Scientist: A glycine near the end of a helix leaves backbone exposed at this site on PilT, the twitching motility protein of an Actinomycetes bacterium. The target is: MLAERLGAKVHVSAVTLAETLRGGPRDARVHSLVKSAVPHPVTPGLGRAAGELLGRTGRADAVDAIVAVTASGLGQRVRILTSDPDDLRALTAEMDGVSVVAV

The starting nanobody is: EVQLVESGGGLVQTGDSLRLSCAASGSIDNIVYMAWFRQAPGKQRELVARVYDDGTIHYADFAKVRFTISRDTAKQTVYLQMSSLRPEDTAVYYCAVFRSARFYWGQGTQVTVSS

A model of the two together, with the target as the first chain:
Amino acid sequence: MLAERLGAKVHVSAVTLAETLRGGPRDARVHSLVKSAVPHPVTPGLGRAAGELLGRTGRADAVDAIVAVTASGLGQRVRILTSDPDDLRALTAEMDGVSVVAV
Amino acid sequence: EVQLVESGGGLVQTGDSLRLSCAASGSIDNIVYMAWFRQAPGKQRELVARVYDDGTIHYADFAKVRFTISRDTAKQTVYLQMSSLRPEDTAVYYCAVFRSARFYWGQGTQVTVSS
Repeated sequence: MLAERLGAKVHVSAVTLAETLRGGPRDARVHSLVKSAVPHPVTPGLGRAAGELLGRTGRADAVDAIVAVTASGLGQRVRILTSDPDDLRALTAEMDGVSVVAV
Repeated sequence: EVQLVESGGGLVQTGDSLRLSCAASGSIDNIVYMAWFRQAPGKQRELVARVYDDGTIHYADFAKVRFTISRDTAKQTVYLQMSSLRPEDTAVYYCAVFRSARFYWGQGTQVTVSS
């Protein structure tokens, strides 16, 4: 989950919806969060940029790479909220204005 | 690597329209999106709108009604049509390209809206 530092806007990549939604009543909490969030598509260009990031960093997690590239594309300071920060920290190590926060 | 040339800014009155344009050249393959940002005096730079490589568009809330972004992919040129301008729209407007997880920025064009 991405959060813009100023203005407290929450940003979400479409790819993370595939990881969290299951089509049942438990999804209500995710839907509530997404309703107030700015959604980001995974376009072909964004996918290519994520693949380039994986190659550059030697990492393999495509979902984390898509999240990292999405965050770097906000043009403002951003914090990535994650329960597993190690991979995202490696992916974002050279991205100015992007920090990773374990939750 | 990416060069951006902006035009179209100026001094206008409340209620006027302006069209900004920005041409990208250099290493322009694999652009993820082209965008407009603005920065008013004493404020942080903020997104106005972006248009992705697949044509998907996102507007900031303040821009949704009054501004229109468009892109000529053959020329790699992005436009911002601004209508019903208000003094609050006074800012330097920056063209931006997001490519290879990096931003490239134009020099900015001043838009000033007098009351």

Colleague: That is target G73, met by binder Y33, F98 and F103. Numbering is sequential along each chain, without an antibody scheme. Every structure and effect on binding here is computed rather than measured.

Scientist: In CDR1, V32 rests on target G45 and L46, and Y33 hydrogen-bonds to target G73's backbone. Do V32L and Y33S make a better or worse binder?

Colleague: A worse one, by prediction. L32 keeps those contacts, but S33 has no steady partner, and binder Y52 leaves target P41 and T43. Either replacement could be responsible.

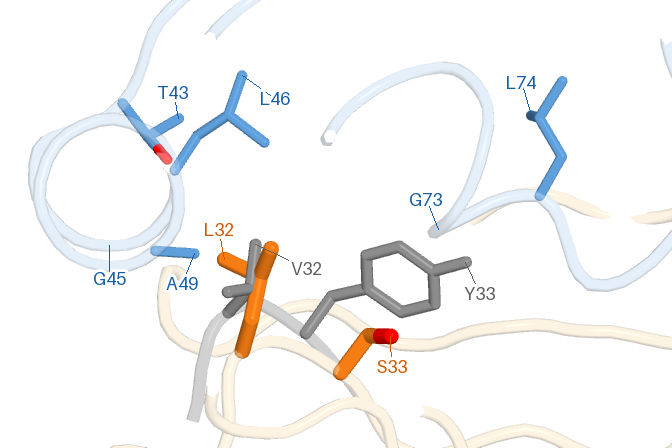
V32L and Y33S near target G45, L46 and G73, with old side chains gray, new ones orange and target residues blue. In every panel, a dashed line is a polar contact in that particular model; only those that persist from model to model count as bonds in the text.

Scientist: Binder N30 hydrogen-bonds to target R48, and CDR2's D53 to target T43 and the G45 backbone. How's binding affected by N30R with D53W?

Colleague: Very negatively, in the prediction. The variant cannot be placed reliably, so its contacts are unknown. Losing D53's bonds may contribute.

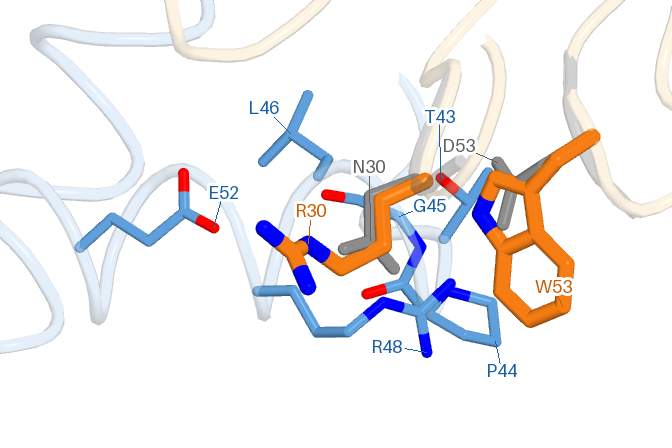
N30R and D53W, overlaid on the earlier pose near target T43, G45 and R48.

Scientist: CDR3's F98 lies against target V69, S72 and G73. Describe the change in affinity from F98L.

Colleague: Predicted affinity rises, making this the baseline. L98 touches only G73, while binder S100's backbone bonds to target R56 and binder N30 switches its bond to target E52. A smaller side chain may let the loops settle better.

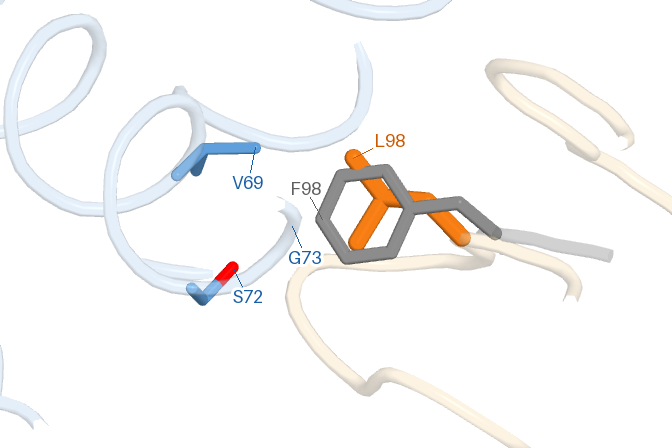
F98L beside target V69, S72 and G73.

Scientist: CDR3's F103 now touches target G73 and G75. Is the binder better or worse with F103L?

Colleague: Better, as modelled, and the replacement carries forward. L103 keeps G73, binder A101's backbone bonds to target S72, and binder R102 no longer sits close to target R56, possibly easing repulsion.

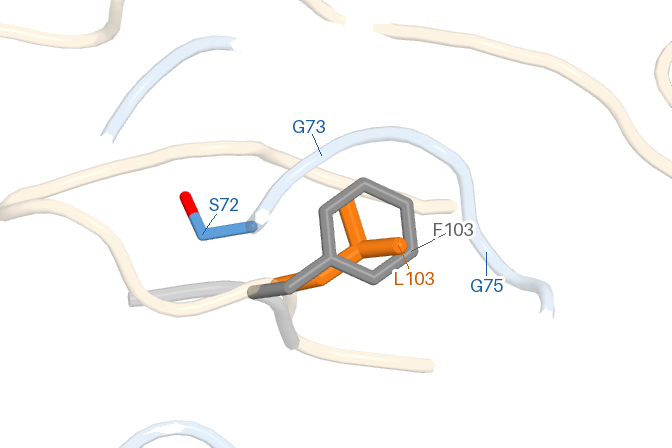
F103L beside target S72, G73 and G75.

Scientist: Binder D53 still bonds to target T43 and G45. How's binding affected by D53N?

Colleague: Negatively, by prediction. N53 holds neither bond. The charged carboxylate probably suits this helix start, where backbone NH groups lack partners, better than an amide does.

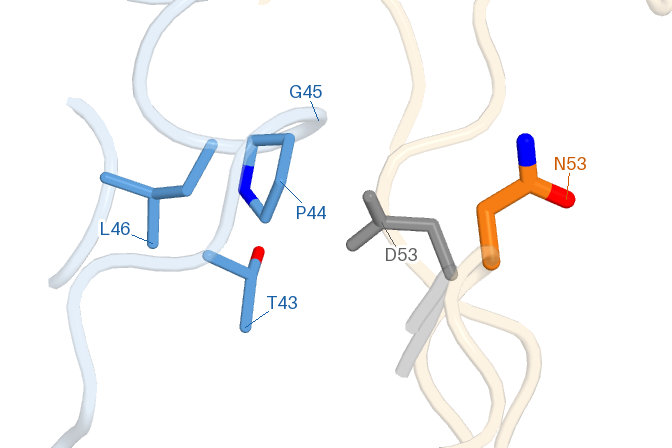
D53N beside target T43 and G45.

Scientist: Binder L98 rests on target G73. What does L98Y do to affinity?

Colleague: Predicted affinity falls. Tyrosine bonds to target S72 and the V69 backbone, but binder N30, S100 and A101 each lose a hydrogen bond. Accommodating the ring seems to cost more than it gains.

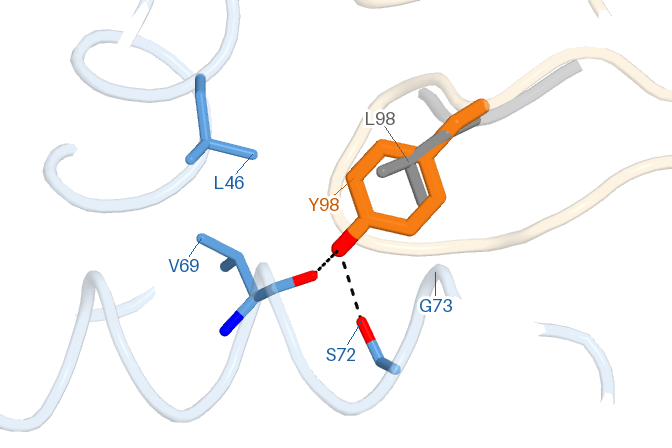
L98Y beside target V69, S72 and G73.

Scientist: CDR2's H58 just grazes target V38. Does H58P give a better or worse binder?

Colleague: Neither; predicted binding stays comparable, and the baseline stands. Proline makes no lasting contact, and there was probably little to lose.

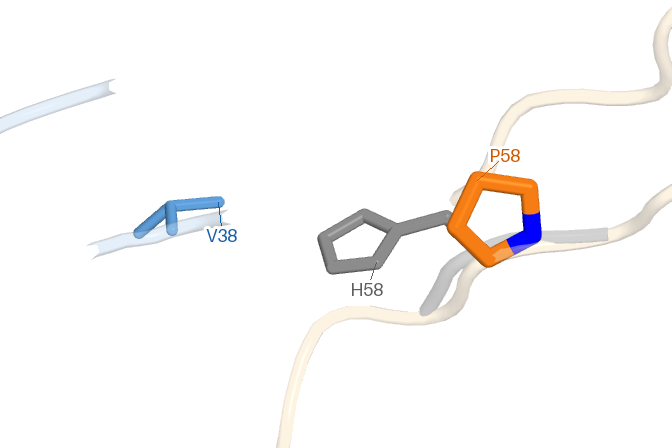
H58P beside target V38.

Scientist: In CDR3, A101's backbone bonds to target S72, which R102 only brushes. How's binding affected by A101S with R102K?

Colleague: It isn't, really, in the prediction, so neither is kept. S101 retains that bond and adds one to target R56, while binder S100 loses its own, perhaps an even trade. K102 has no steady partner.

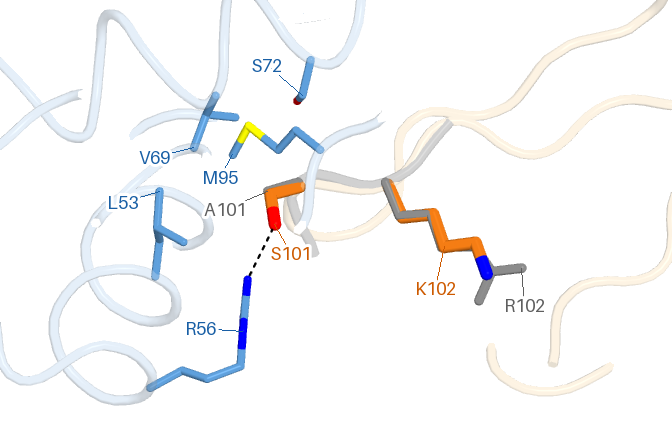
A101S and R102K near target R56 and S72.

Scientist: Returning to binder L98 on target G73, describe the effect of L98I.

Colleague: Predicted affinity falls. Isoleucine still touches G73, while binder D54 loses target P44. The contacts explain little; branching nearer the backbone may fit less well.

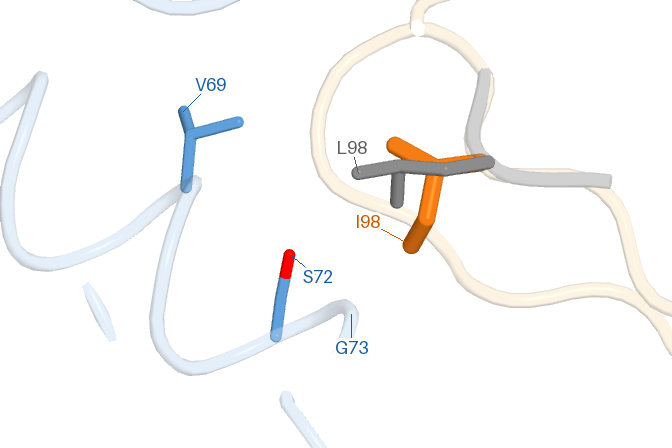
L98I beside target V69, S72 and G73.

Scientist: CDR2's Y52 lies across target P41 and T43. Is Y52S better or worse?

Colleague: A worse binder is predicted. Serine scarcely reaches T43 and presumably cannot replace the ring's broad surface.

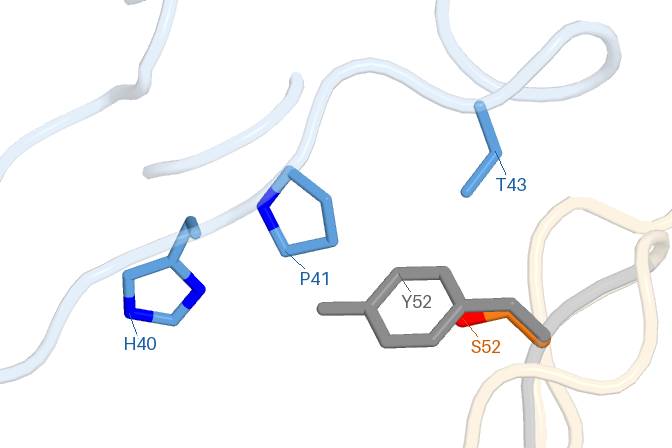
Y52S beside target H40, P41 and T43.

Scientist: CDR2's R50 makes only glancing contact with target H40. How does binding respond to R50D?

Colleague: Very negatively, as computed. D50 has no stable contact, although binder Y52, T56 and H58 gain some along target P39 to P41. Charge reversal may matter, but the contacts don't explain the drop.

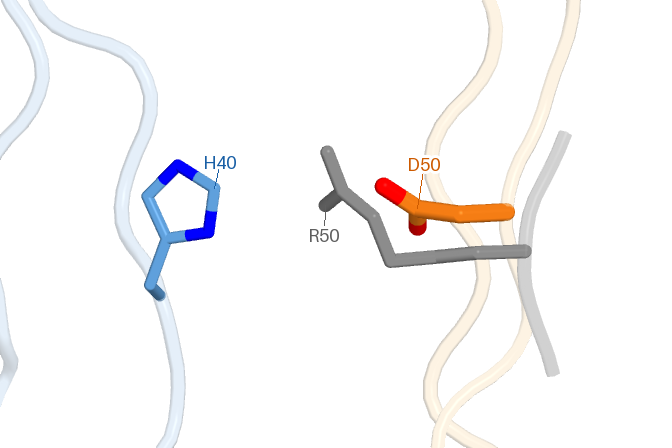
R50D beside target H40.

Scientist: And how does affinity change with neutral R50Q, at that same slight contact?

Colleague: Predicted affinity falls. Q50 still grazes target H40, and binder D54 loses target P44. The milder penalty suggests a preference for positive over neutral over negative, though length changes too.

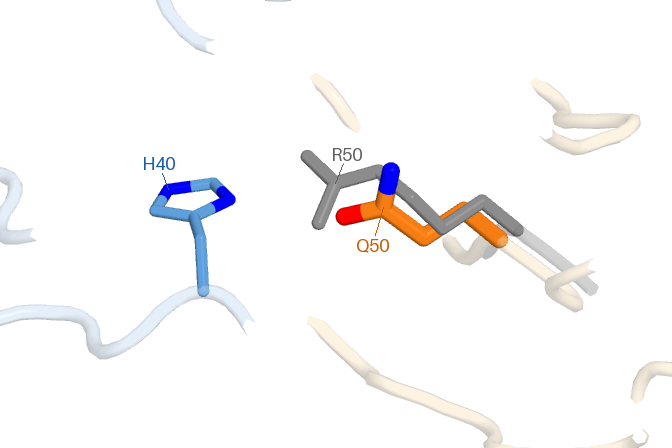
R50Q beside target H40.

Scientist: Binder Y33 and L98 both touch target G73, Y33 with a hydrogen bond. Do Y33T and L98I make a better or worse binder?

Colleague: Worse, by prediction. I98 keeps G73, while T33 loses it. Since L98I alone is unfavorable, this variant cannot pin the loss on threonine.

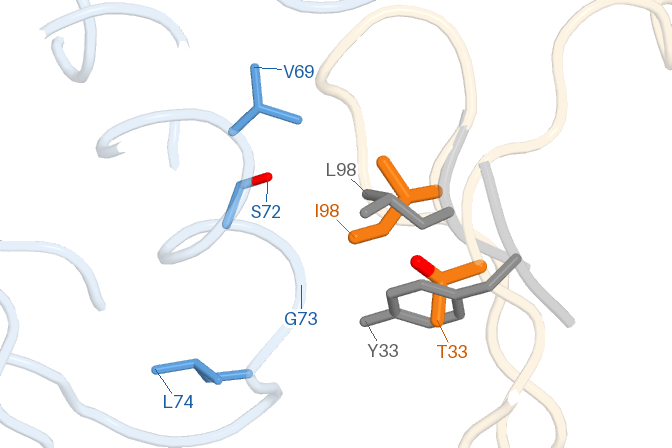
Y33T and L98I near target S72, G73 and L74.

Scientist: CDR2's T56 skims target P41. How's binding affected by T56V?

Colleague: Hardly at all, as modelled, so the baseline keeps threonine. Similarly shaped valine skims P41 too, suggesting the hydroxyl adds little.

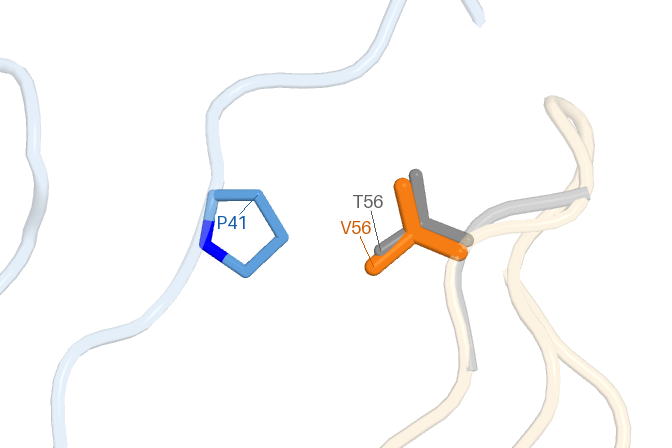
T56V beside target P41.

Scientist: Binder V32 sits against target G45 and L46. Describe the change from V32W.

Colleague: Predicted affinity falls sharply. Tryptophan keeps both and adds target T43, V69 and T70, but binder Y52 loses target T43 and binder D54 loses target P44. Its bulk probably disturbs CDR2.

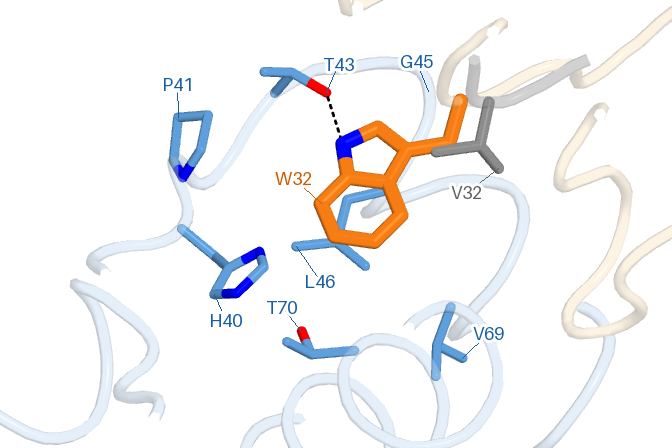
V32W among target T43, G45, L46, V69 and T70.

Scientist: Binder D53 bonds to target T43 and G45, and binder L103 touches target G73. Is D53G with L103F better or worse?

Colleague: Far worse in predicted binding, with no dependable placement. Both may contribute, since one removes the carboxylate and the other undoes an earlier gain.

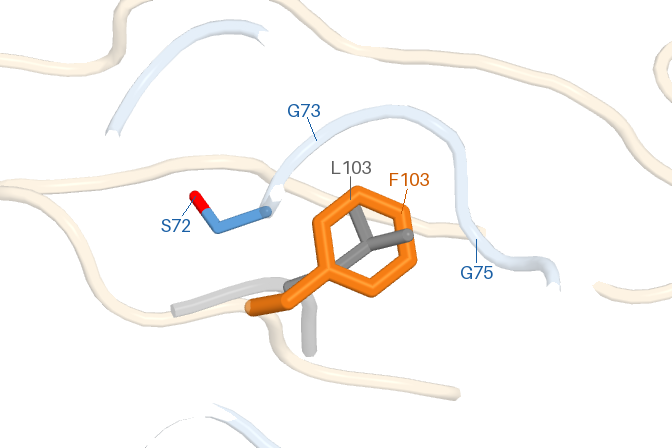
L103F beside target S72, G73 and G75.

Scientist: Binder N30 bonds to target R48 and E52, and binder Y33 to target G73. How's binding affected by N30W with Y33T?

Colleague: Positively, by prediction, and both join the baseline. W30 spreads over target P44, G45 and R48. T33 has no steady contact, but binder R50 now bonds to target L74's backbone, and binder Y52 to target H40. Tryptophan may supply packing while threonine makes room for R50, though neither can be credited alone.

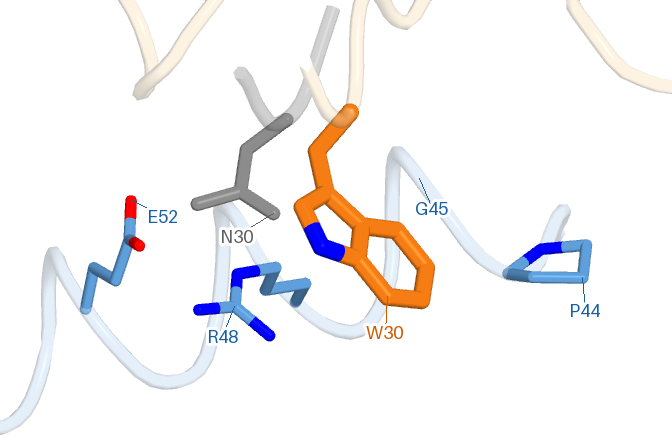
N30W beside target P44, G45, R48 and E52.

Scientist: Binder Y52 now covers target H40, P41 and T43. What happens to affinity with Y52T?

Colleague: Predicted affinity drops steeply. Threonine only brushes T43, while binder R50 loses target L74 and binder T56 loses target P41. The ring appears to support its neighbors' contacts too.

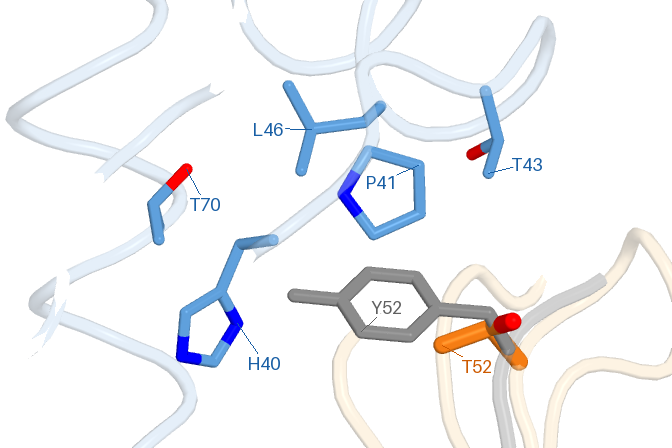
Y52T beside target H40, P41 and T43.

Scientist: Binder R50 bonds to target L74, and binder T56 rests on target P41. Do R50N and T56V make a better or worse binder?

Colleague: A worse one, as modelled. V56 keeps P41, but N50 merely grazes target G73 and L74. Losing arginine's reach is the likelier cause, since T56V changed little on the earlier baseline.

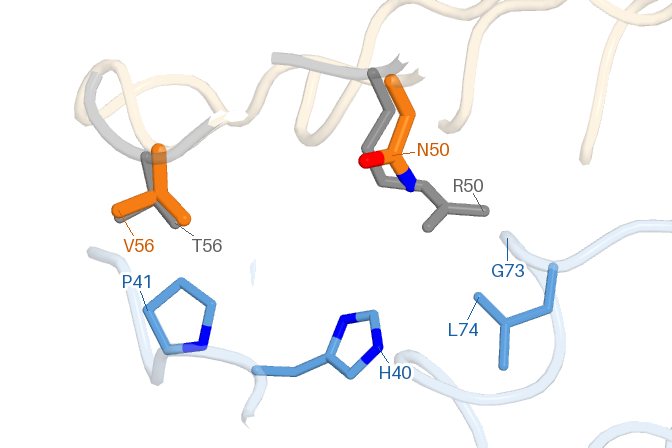
R50N and T56V near target P41, G73 and L74.

Scientist: Which design is best overall?

Colleague: The one carrying N30W, Y33T, F98L and F103L, predicted to bind far better than the start, with a confidently modelled interface: EVQLVESGGGLVQTGDSLRLSCAASGSIDWIVTMAWFRQAPGKQRELVARVYDDGTIHYADFAKVRFTISRDTAKQTVYLQMSSLRPEDTAVYYCAVLRSARLYWGQGTQVTVSS

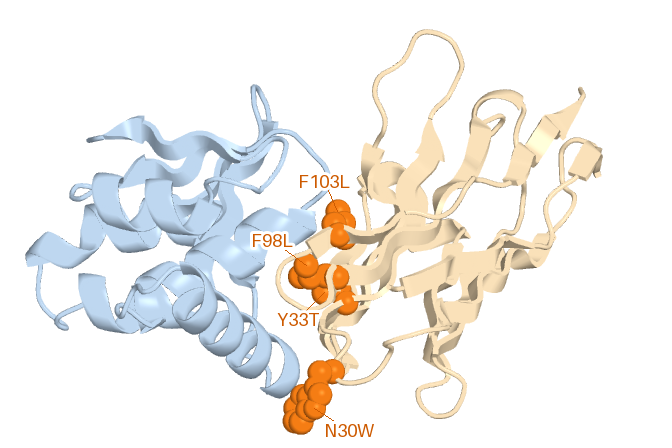
The final complex, with the target pale blue, the binder pale orange and side chains that differ from the start as orange spheres.

Scientist: What does this target want from a binder?

Colleague: The predictions favor a CDR2 with tyrosine at 52 across target H40, P41 and T43, aspartate at 53 bonding to target T43 and G45, and arginine at 50 reaching target L74. Against target G73, they prefer leucine at binder 98 and 103. In CDR1, they favor compact valine at 32, and tryptophan at 30 paired with threonine at 33. Binder 56, 58, 101 and 102 tolerate the replacements tried.

They argue against aromatic rings at binder 32, 98 and 103, isoleucine at 98, shrinking 52, and removing the charge at 50 or 53. Extra contacts at one position can still lower predicted affinity when neighboring residues lose theirs.